Nanobody variants against 6,7-dimethyl-8-ribityllumazine synthase

Target sequence: MKEIKGNLNAKGVKLVLVVSRFNEFITKQLLEGAVDAYERLGGSKDDLTVVWVPGALEIPLVAKKYAAKEEVDAVVALGCVIRGATYHFEIVANQSASGLMKASLDTGKPIVNGVLTTDTIEQAMERAGTKAGNKGADAVMAAVELAALR

Starting nanobody (VHH): EVQLQASGGGLVQAGGSLRLSCAASGRTSSIVIYAWFRQAPGKEREFVTAIQRRNGSTSYTDSVKGRFTISRDNAKNTVYLEMNSLKPEDTAVYYCATQLDIGYGSGRGGDSGLYWGQGTQVTVSS

The site on this riboflavin-pathway enzyme combines loops (R21 to N23, P54 and G55, R83 to T86, D119 and T120) with helical residues such as E24, F25, H88, F89, I121, E122 and M125, and the strand residues V81 and I82. Numbering is sequential along each chain, with no antibody scheme. All structures and binding changes described here are a model's predictions, not experimental observations.

At the start, the binder's framework residues F37 and F47 rest against target F25. Binder I33 in CDR1 and A50 and Q52 in CDR2 gather around target I121, while CDR3 reaches target F22 to E24, T86 and H88. Each variant is compared with the working design, the best one up to that point.

Q99→H, in CDR3, is predicted to be deleterious. The glutamine lies against target F22 and hydrogen bonds to target N23, whereas the histidine variant cannot be placed with confidence. A rigid ring may be unable to reproduce the reach of the flexible amide. Q99 stays.

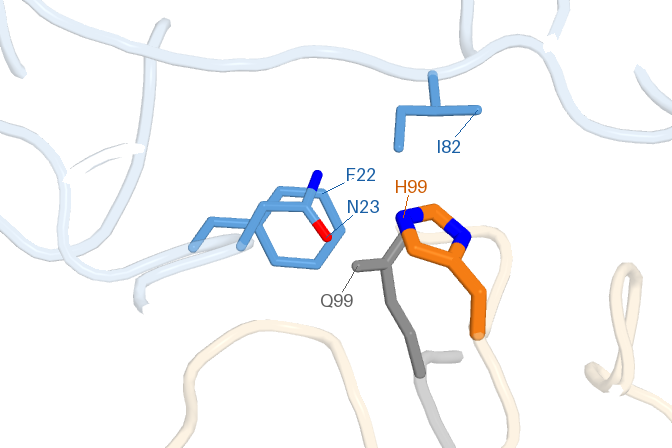
Q99→H beside target F22, N23 and I82, with the old side chain in gray, the new one in orange and target residues in blue. Only one of the repeated predictions is pictured each time, with dashes for its possible hydrogen bonds; some don't hold up in repeat predictions, and the text doesn't count them.

A50→S, in CDR2, gives a poorer predicted binder. The alanine methyl touches target I121, and with serine the model finds no reliable binding arrangement. A hydroxyl is plausibly a poor neighbor for this hydrocarbon side chain, and the change is dropped.

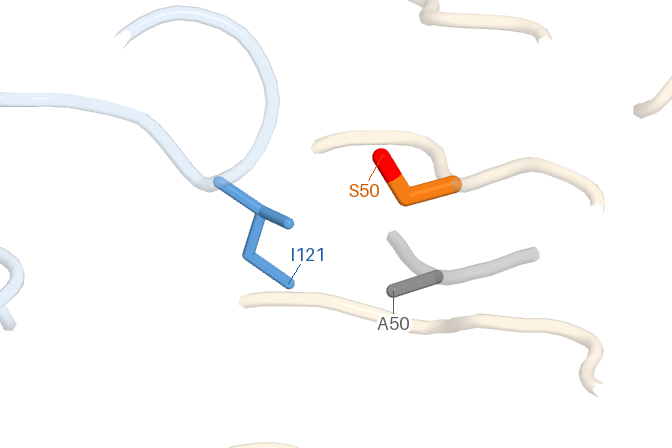
A50→S next to target I121.

With S57→D, also in CDR2, the nanobody is less likely to bind, by the model. The serine sits against target T120, but the variant's placement is uncertain. A negative charge near the target's D119 and E122 could be unwelcome, though no modelled contact confirms this. The starting sequence remains the working design.

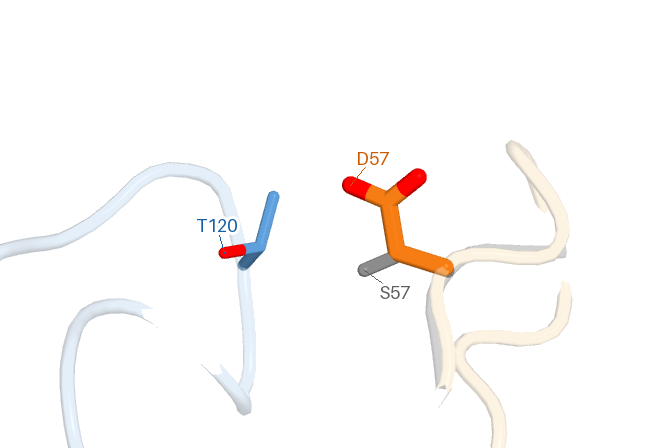
S57→D near target T120, with the variant superimposed on the earlier design's pose.

V32→L, in CDR1, is predicted to be beneficial. The valine contacts target G84, while the longer leucine reaches target F22, and binder I33 picks up target F25. Binder Q99 moves its hydrogen bond to the backbone of target N23, and binder S112 loses its backbone bond with target E24. The added hydrophobic contact seems to outweigh that loss. L32 enters the working design.

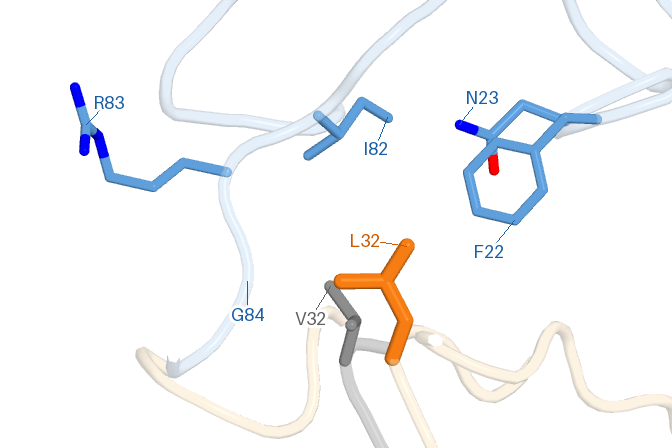
V32→L among target F22, N23, I82, R83 and G84.

N55→D/I102→G/L114→F, one change in CDR2 and two in CDR3, makes a far better predicted binder. L114 has no lasting target contact, but the phenylalanine meets target F25. N55 only grazes target D119 and T120, and the aspartate makes no stable contact. I102 skims target F22 and H88, and the glycine skims only H88.

The binder also shifts: its L32 trades target F22 for G84, its S59 meets target E122, and its Q99 regains the earlier bond to target N23. Binder I33 leaves target F25, and binder Q52 loses its bond to the target R83 backbone. The new aromatic pairing is an attractive explanation, but no variant separates the three changes. All are carried forward.

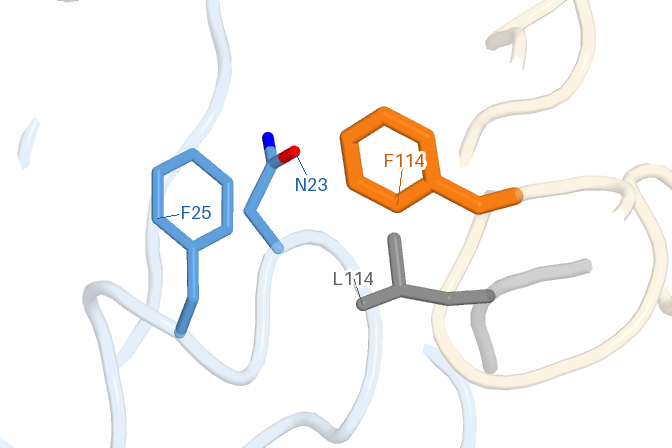
L114→F with target N23 and F25.

T58→K, in CDR2, is predicted to be neutral. The threonine hardly reaches target E122, and the lysine forms no lasting contact despite its complementary charge. Binder Q52 gains a hydrogen bond to the target D119 backbone, with no evident benefit. T58 is kept.

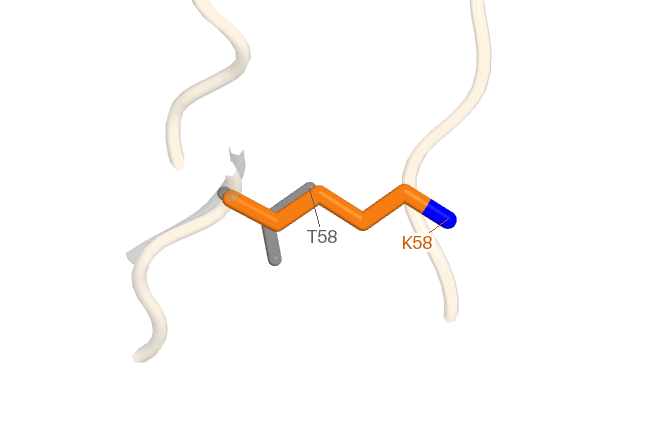
T58→K, with no target residue near enough to be drawn.

G103→F, in CDR3, leaves predicted binding about the same. Both residues merely brush target F22, so the added ring apparently finds little surface to bury. The change is not adopted.

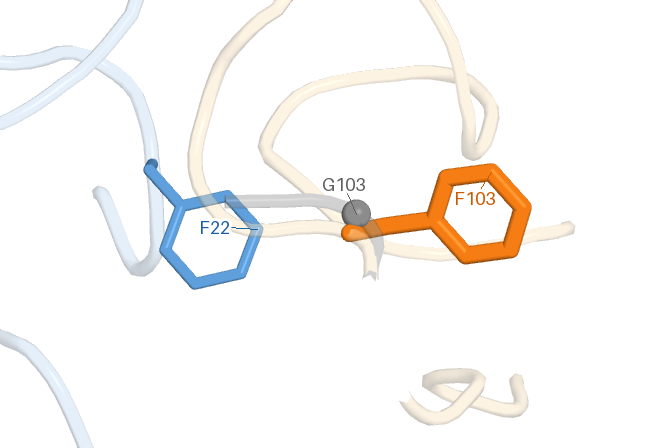
G103→F beside target F22.

R54→F/G102→P/G103→L, spanning CDR2 and CDR3, is predicted to be strongly deleterious. The arginine's hydrogen bond to the target A85 backbone gives way to phenylalanine contact with target G84. Proline lies more firmly against target H88 than glycine does, while the leucine has no persistent partner. Binder Y104 loses target F22 and V81, and binder S59 loses target E122. Replacing both glycines may restrict the loop that positions Y104, but the lost arginine bond could also matter. None of these changes is kept.

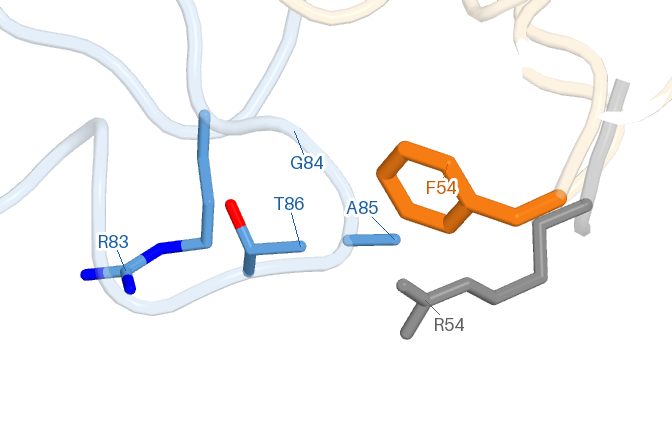
R54→F along target R83, G84, A85 and T86.

G103→Q is neutral in the prediction. A faint contact with target F22 becomes an equally faint one with target H88. As with phenylalanine, the side chain seems to lie at the margin of the interface, and glycine stays.

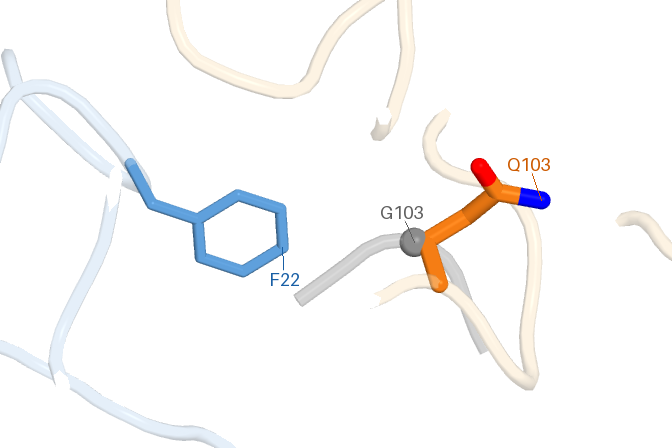
G103→Q near target F22.

A50→P makes binding much less likely, by the model. The alanine now only grazes target I121, and proline contacts it more fully. However, binder S59 moves from target I121 to M125, binder Y104 loses target F89, and binder D111 approaches the like-charged target E24. Proline lacks a backbone NH and may distort the strand leading into CDR2. It is not retained.

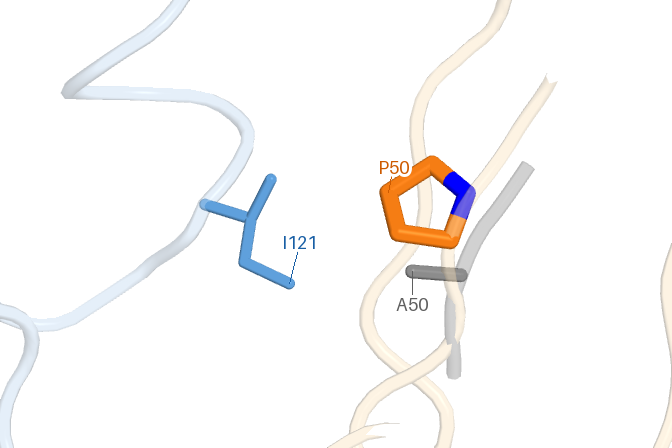
A50→P against target I121.

L32→V, which restores the starting residue, yields a much better predicted binder. The leucine touches target G84, while valine fits against both G84 and A85. Binder Q52 and R54 gain hydrogen bonds to the target D119 backbone, and binder D101 gains one to the target T86 backbone. Leucine's earlier advantage came with a contact to target F22 that disappeared when the binder shifted, and the shorter residue now probably allows a closer fit. V32 returns to the working design.

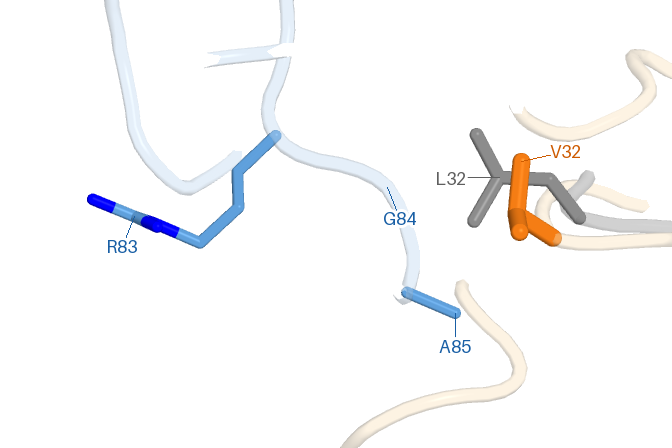
L32→V beside target R83, G84 and A85.

I33→L, in CDR1, is a poorer predicted binder. Both isomers lie against target I121, so the contacts do not explain the difference, although isoleucine's branching close to the backbone may fit better. I33 stays.

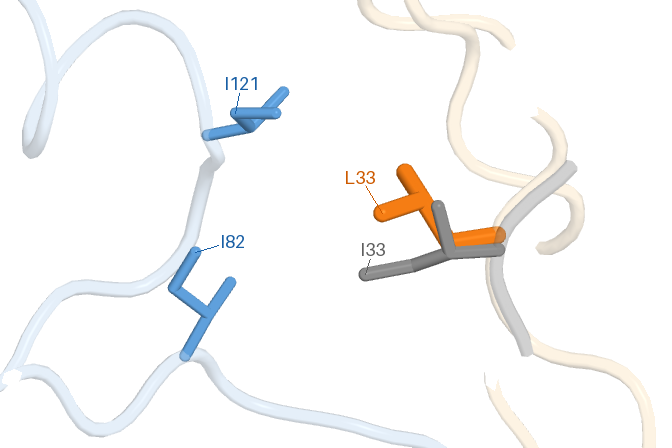
I33→L with target I82 and I121.

A50→M is predicted to be highly deleterious. Methionine extends the alanine's slight contact into packing with target F25 and I121, and binder S59 gains a hydrogen bond to target E122. These gains do not account for the result. Taken with serine and proline, it suggests a position suited to a small, nonpolar residue with an ordinary backbone. Alanine is kept.

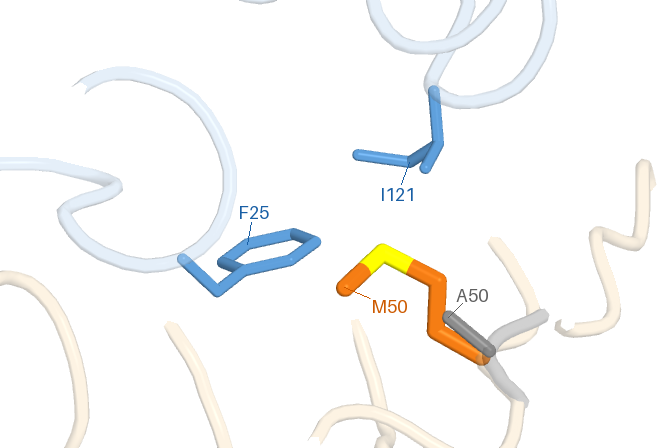
A50→M near target F25 and I121.

With G113→V, in CDR3, the nanobody is far less likely to bind, by the model. Glycine lightly touches target F22 and N23. Valine presses against F22, but neighboring binder S112 loses its backbone hydrogen bond with target N23 and its bond to target E24. The branched side chain probably displaces this stretch of loop, and the change is discarded.

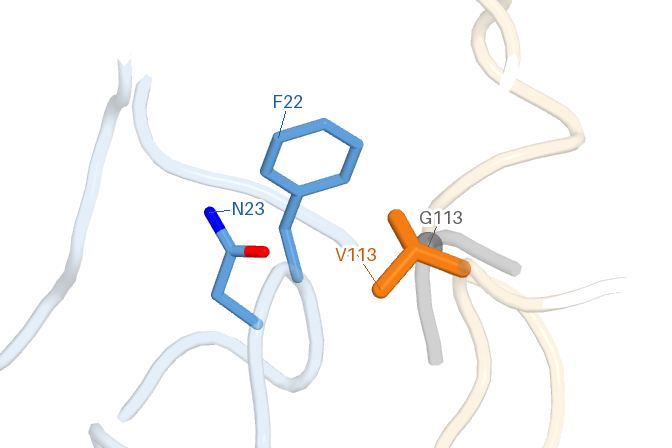
G113→V next to target F22 and N23.

I33→N is deleterious in the prediction. Asparagine keeps little of the isoleucine's contact with target I121, and the binder shifts. Binder F47 moves from target F25 to I121, binder F37 meets target M125, and binder R45 meets target F25. Binder Q52 loses target T120 and its bond to the target I121 backbone. Since leucine also falls short, both shape and hydrophobicity appear to count here. The working design is unchanged.

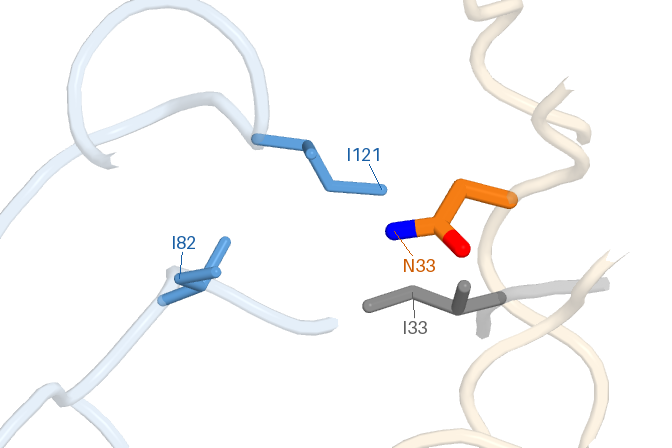
I33→N with target I82 and I121.

R54→S/G102→I/S112→D, across CDR2 and CDR3, gives a much poorer predicted binder. The serine at 54 loses the arginine's bond to the target D119 backbone, the isoleucine loses glycine's light touch on target H88, and binder Q52 no longer lies against target I121. D112 keeps the backbone bond with target N23 but replaces a hydrogen bond to target E24 with a close approach of like charges. Repulsion is a plausible contributor, though its share cannot be separated. The variant is set aside.

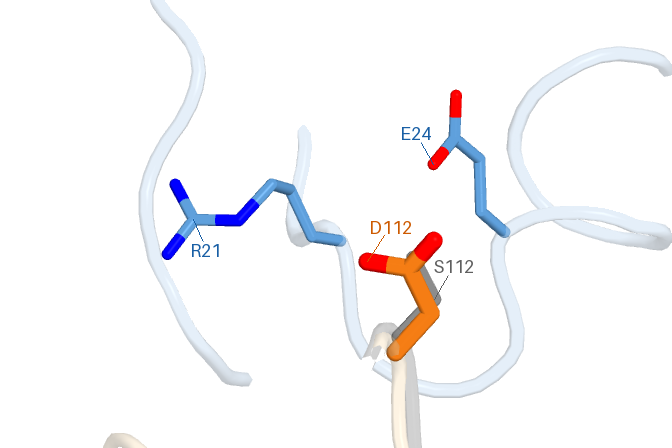
S112→D near target R21 and E24.

The best design overall is the starting nanobody with N55→D/I102→G/L114→F. It is a far better predicted binder than the start, and its interface is modelled with confidence.

Final sequence: EVQLQASGGGLVQAGGSLRLSCAASGRTSSIVIYAWFRQAPGKEREFVTAIQRRDGSTSYTDSVKGRFTISRDNAKNTVYLEMNSLKPEDTAVYYCATQLDGGYGSGRGGDSGFYWGQGTQVTVSS

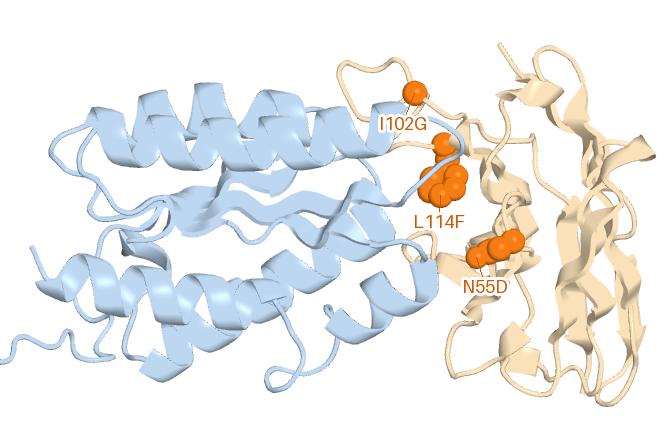
The final complex, with the target in pale blue, the binder in pale orange and side chains that differ from the start as orange spheres.

For this target, the predictions favor aromatic binder residues around target F25 (F37, F47 and F114) and isoleucine at binder 33 against target I121, with alanine at 50. Binder Y104 lies among target F22, V81, H88, F89 and V92 and bonds to the backbone of target I82 and G84. In the final arrangement, a compact valine at binder 32 suits target G84 and A85.

The favored design also has polar side chains that reach the target's loops, often their backbone: binder Q52 and R54 at target D119, D101 at target A85 and T86, Q99 at target N23, and S112 at target N23 and E24. Binder S59 bonds to the target E122 backbone, and binder E44 forms a salt bridge with target K28. Many of these roles rest on modelled contacts without an isolating variant.

The predictions disfavor serine, proline or methionine at binder 50, leucine or asparagine at 33, histidine at 99, aspartate at 57 and valine in place of G113. More tentatively, they argue against losing binder R54 or bringing an acid close to target E24. The single changes tried at binder 58 and 103 offer no predicted gain, and extra hydrophobic contact is a poor trade when it disturbs neighboring interactions.